Scientist: The target is a DUF4936 domain-containing protein from Betaproteobacteria, possibly just one domain of it. The site spans a helix, several strands and nearby loops, and the binder is a nanobody.

Target: MQTLFVYYKLPVTEHDKWRPQVEAFQNELRQKWSGLSTSLMQRPEATPEGIETWMEIYSHEKGVTQEIMDSIAALAIAHGLPPKRMAEFFIPLR

Starting nanobody: QVQLVESGGGLVQAEGSLRLSCLVSGDVVLIISMGWYRQAPGKQREFVARIMGFGRIEYADSVRGRFTISKDNSKKTLYLQMGSLQPEDTAVYYCRLRSSRDYWGQGTQVTVSS

Colleague: All structures and binding effects here are computed, and none has been tested experimentally. Numbering is sequential along each chain, with no antibody scheme.

Scientist: What does Val28Ile do? The binder's Val28, in CDR1, only grazes target Pro83.

Colleague: Predicted affinity is essentially unchanged, so the starting design remains the incumbent, our best so far. Isoleucine just brushes target Lys84, probably too peripheral to matter.

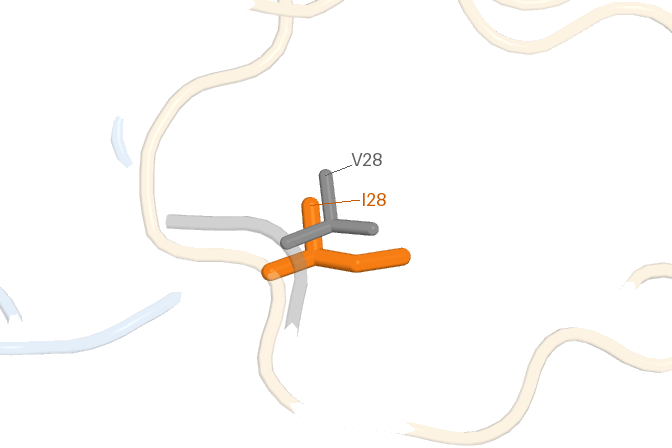
Val28Ile, with the old side chain gray and the new one orange; target residues, blue in these close-ups, are too distant to appear. Here and below, any dashes link polar atoms that lie close in one sampled model; a bond that most other predictions lack is treated as absent in the text.

Scientist: And Val29Ala/Ser100Thr? Val29 rests on target Ala73, Ala76 and Ile77. Ser100, in CDR3, meets target Met69 and forms a backbone hydrogen bond with Gln66.

Colleague: This variant scores above the start and becomes the incumbent. Ala29 retains Ala73 and Ile77, and Thr100 keeps serine's contacts. Binder Leu30 and Ile32 gain helix contacts, although Arg101 loses its salt bridge to target Asp70. CDR1 may sit more snugly, but neither swap can be credited alone.

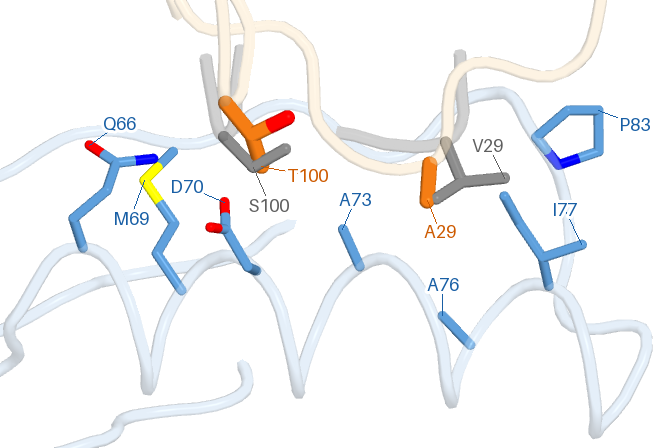
Val29Ala/Ser100Thr near target Gln66, Met69, Ala73, Ala76 and Ile77.

Scientist: What about Phe54Leu, in CDR2? The phenylalanine lies against target Tyr7 and Met55, with a backbone hydrogen bond to Tyr7.

Colleague: Predicted affinity falls. Leucine touches both, plus target Glu88 and Phe90, but the hydrogen bond goes. Despite the extra neighbors, a branched side chain may suit Tyr7 less than a flat ring does.

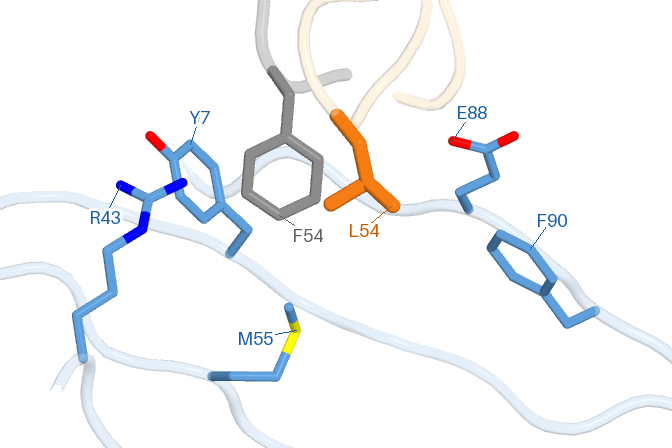
Phe54Leu among target Tyr7, Met55, Glu88 and Phe90.

Scientist: How does Ile32Leu/Thr100Ser fare? Both old residues touch target Met69, and Thr100 has the bond to Gln66.

Colleague: It scores level with the incumbent, which stays. Leu32 adds target Ala87 and Phe89, while Ser100 keeps Gln66 but leaves Met69. Gains and losses may cancel.

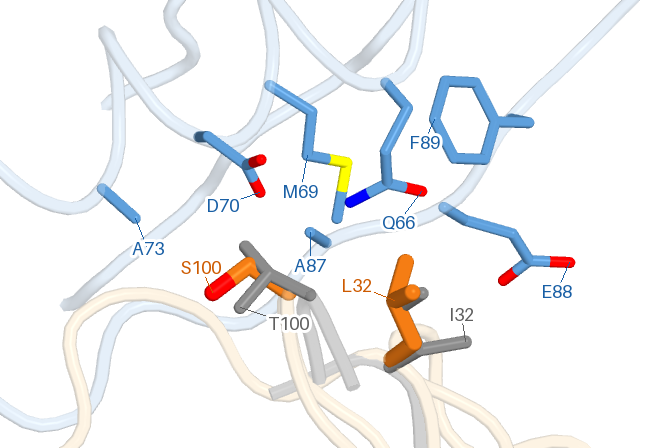
Ile32Leu/Thr100Ser near target Gln66, Met69, Ala87 and Phe89.

Scientist: And Met52Val/Phe54Val? Met52 skims target Met86, while Phe54 covers Tyr7 and Met55.

Colleague: The variant underperforms badly in silico, and no reliable binding arrangement emerges. Losing the ring is a plausible cause, though Val52 could contribute.

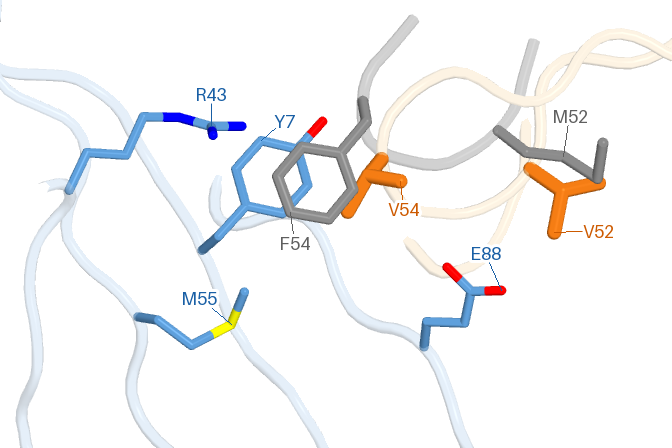
Met52Val/Phe54Val with target Tyr7, Arg43, Met55 and Glu88.

Scientist: What happens with Ile31Trp/Phe54Asn? Ile31 lies on target Met86 and pairs backbone to backbone with Arg85 and Ala87. Phe54 again starts on Tyr7 and Met55.

Colleague: Predicted affinity falls sharply, and the placement becomes uncertain. Tryptophan might crowd the strand-like pairing, and small, polar asparagine cannot replace an aromatic face. Either could be responsible.

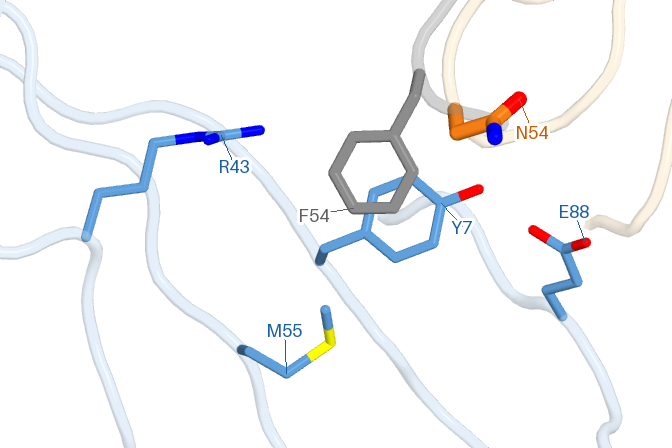
Phe54Asn, overlaid on the earlier pose, with target Tyr7, Met55 and Glu88.

Scientist: What does Leu30Phe do? This CDR1 leucine contacts target Val6, Met69, Ala73 and Ala87.

Colleague: Predicted affinity rises, giving a new incumbent. Phe30 reaches target Leu4 and Arg85 while keeping Ala87. Binder Ile32 shifts from Met69 to Phe89, and Arg101 regains the Asp70 salt bridge. The larger ring probably fills the greasy space between helix and sheet better.

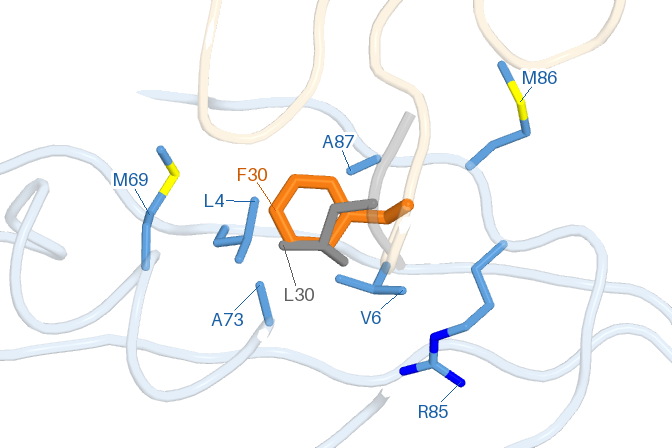
Leu30Phe among target Leu4, Val6, Met69, Arg85 and Ala87.

Scientist: And Ala29Lys? The alanine sits against target Ala73 and Ile77, with a backbone hydrogen bond to Arg85.

Colleague: It scores far below the incumbent, without a dependable pose. A long, charged side chain likely fits poorly against this nonpolar helix face.

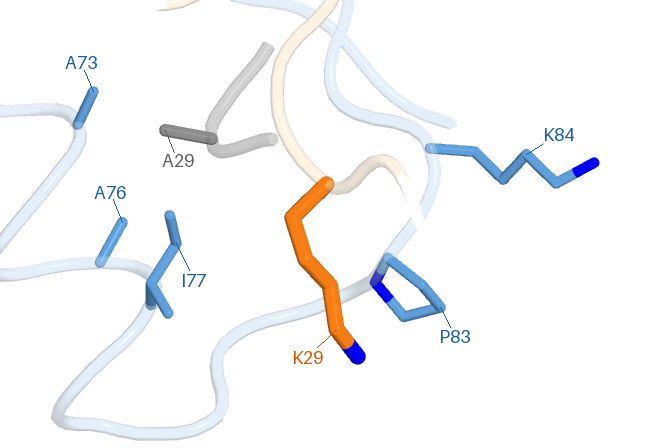
Ala29Lys near target Ala73, Ala76, Ile77 and Lys84.

Scientist: What about Ala29Ser/Arg101Ser? Ala29 has those same contacts, and Arg101, in CDR3, leans on target Gln66 and pairs with Asp70.

Colleague: Predicted affinity falls steeply. Ser29 still meets Ala73 and Ile77 but lacks the Arg85 bond, and Ser101 holds no lasting contact. Both lost charge pairing and a hydroxyl on a nonpolar surface could cost something.

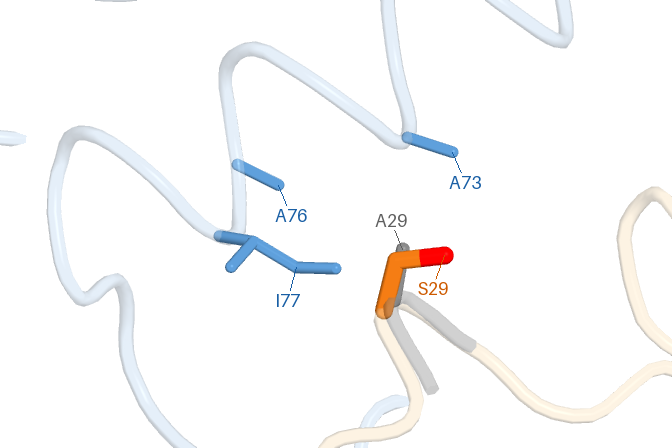
Ala29Ser beside target Ala73, Ala76 and Ile77.

Scientist: How does Phe30Ser do? The ring contacts target Leu4, Arg85 and Ala87.

Colleague: It underperforms heavily in silico, and the model cannot place it with confidence. Serine presumably leaves the hydrophobic space empty.

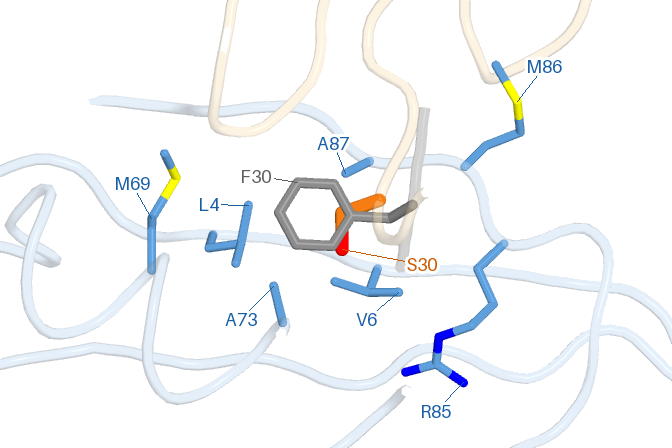
Phe30Ser, overlaid on the earlier pose, with target Leu4, Val6, Arg85 and Ala87.

Scientist: And Gly53Leu? This CDR2 glycine lightly touches target Tyr7 and Met86.

Colleague: The variant scores well below the incumbent. Leucine presses against Tyr7, Met86, Ala87 and Glu88, so the added contacts don't explain the drop. The loop may need glycine's small size or backbone freedom.

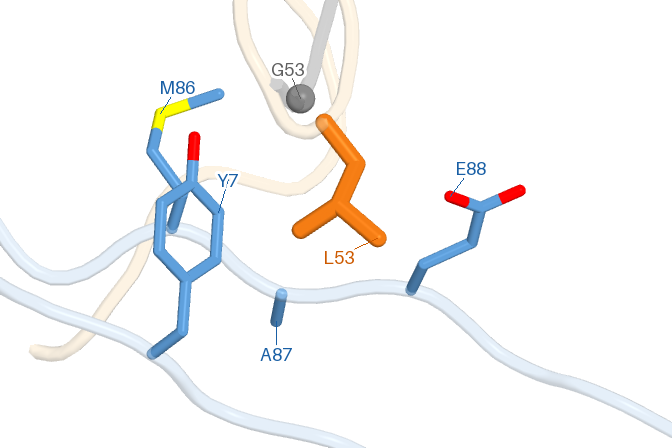
Gly53Leu against target Tyr7, Met86, Ala87 and Glu88.

Scientist: What does Phe54Trp do? Phe54 still rests on target Tyr7 and Met55, with its backbone bond to Tyr7.

Colleague: It outperforms the incumbent in silico and replaces it. Trp54 lies against Tyr7 and Thr53, and binder Thr100 picks up target Ala73. The hydrogen bond disappears here as it does with leucine, so a broad aromatic face seems to matter more than that bond.

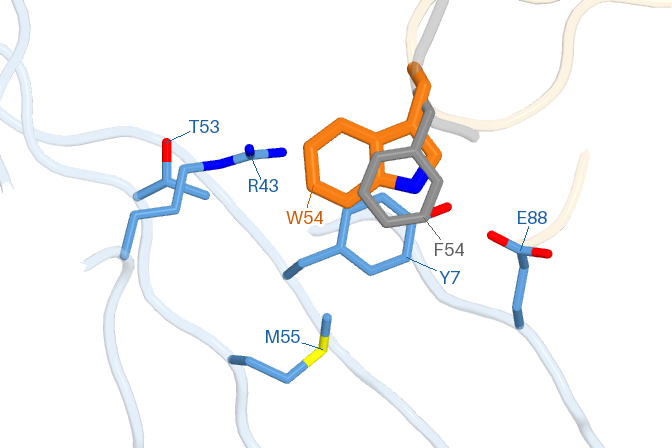
Phe54Trp with target Tyr7, Thr53, Met55 and Glu88.

Scientist: And Met52Leu, where methionine only skims target Met86?

Colleague: Predicted affinity holds steady, and the incumbent stays. Leucine makes the same glancing contact, which suggests little depends on it.

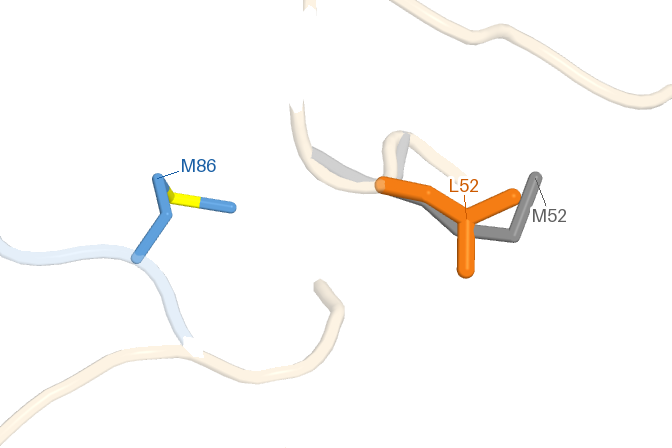
Met52Leu beside target Met86.

Scientist: What about Ile32Leu/Arg101Asn? Ile32 rests on target Ala87 and Phe89, and Arg101 engages Gln66 and Asp70.

Colleague: Predicted affinity falls a long way, and no convincing complex forms. Leu32 is tolerated in the earlier pairing, so suspicion leans toward short, neutral Asn101, though the background differs.

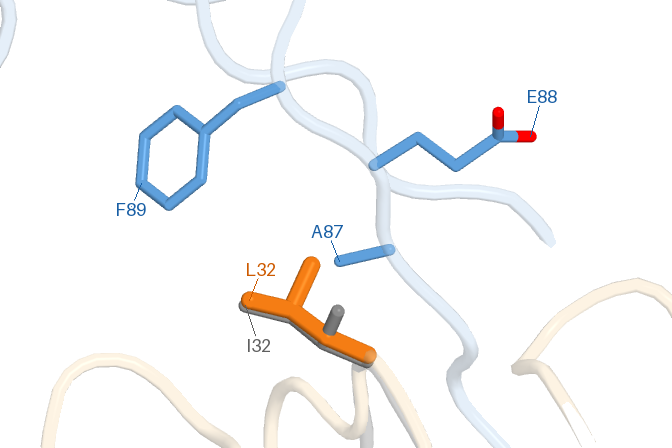
Ile32Leu, overlaid on the earlier pose, with target Ala87, Glu88 and Phe89.

Scientist: And Ile31Leu/Arg101Leu? Ile31 contacts target Arg85, Met86 and Ala87, while Arg101 again starts at Gln66 and Asp70.

Colleague: This scores far below the incumbent, with its position unresolved. Leu101 cannot form a salt bridge, and Leu31 lacks the beta branching that favors an extended backbone. Their effects cannot be separated.

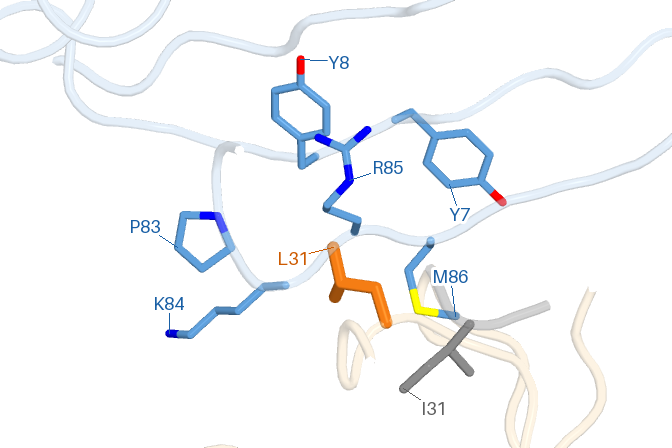
Ile31Leu, overlaid on the earlier pose, near target Tyr7, Arg85 and Met86.

Scientist: How does Phe30Gly/Ile31Val fare? In this incumbent, Phe30 touches target Leu4, Val6, Met69, Ile72, Arg85 and Ala87, and Ile31 makes the backbone pairing.

Colleague: It underperforms severely in silico and finds no trustworthy pose. Given the Phe30Ser result, removing the ring is probably enough, leaving valine's effect unknown.

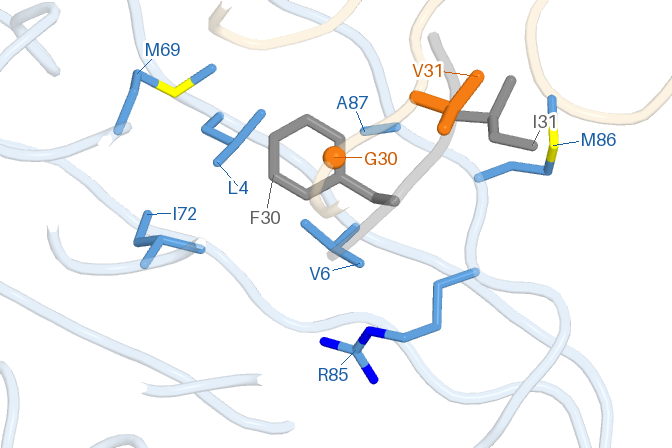
Phe30Gly/Ile31Val, overlaid on the earlier pose, with target Leu4, Val6, Ile72, Met86 and Ala87.

Scientist: And Ile32Tyr, replacing the isoleucine on target Ala87 and Phe89?

Colleague: Predicted affinity falls sharply, and the docking is uncertain. Tyrosine may be too bulky for a spot that accepts isoleucine and, in one variant, leucine.

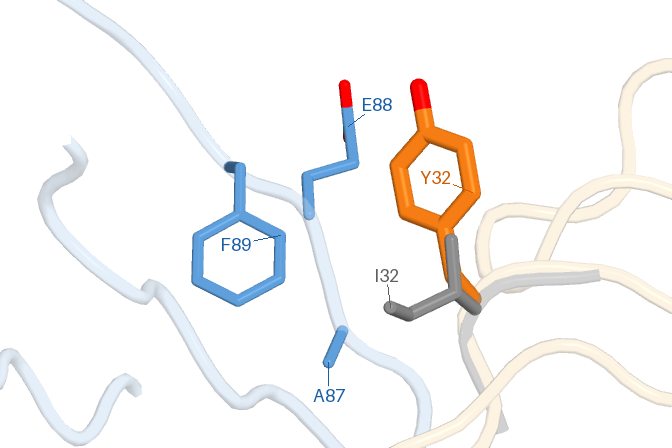
Ile32Tyr, overlaid on the earlier pose, with target Ala87, Glu88 and Phe89.

Scientist: Which design is best overall?

Colleague: The one carrying Val29Ala/Leu30Phe/Phe54Trp/Ser100Thr. It scores far above the start, with a confidently modelled interface.

Final nanobody: QVQLVESGGGLVQAEGSLRLSCLVSGDVAFIISMGWYRQAPGKQREFVARIMGWGRIEYADSVRGRFTISKDNSKKTLYLQMGSLQPEDTAVYYCRLRSTRDYWGQGTQVTVSS

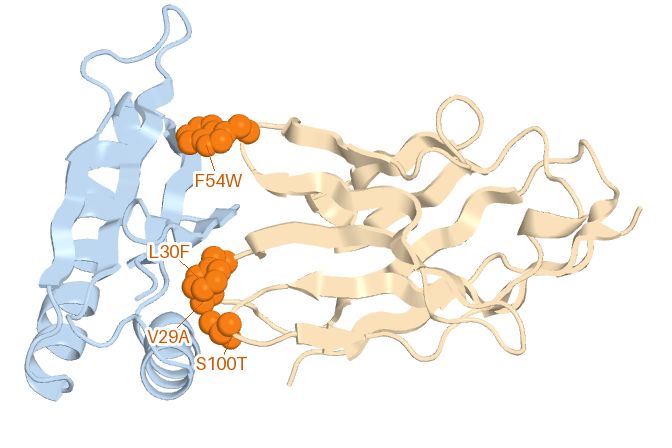
The final complex, with the target pale blue, the binder pale orange and the changed side chains as orange spheres.

Scientist: So what does this target want from a binder?

Colleague: The predictions favor aromatic anchors: Phe30 between the target's helix and sheet, and Trp54 on target Tyr7. Binder Ile31 pairs its backbone with target Arg85 and Ala87, flanked by a small, nonpolar Ala29 and a medium aliphatic residue at 32. Thr100 holds target Gln66 and Met69, while Arg56 and Arg101 meet the acidic Glu88 and Asp70. The case for keeping Ile31 and Arg101 rests on contacts and paired swaps, and Arg56 is never varied.

Binder positions 28 and 52 appear to accept conservative swaps. The predictions argue against shrinking either aromatic anchor, putting lysine at 29, or adding bulk such as tyrosine at 32 or leucine at 53.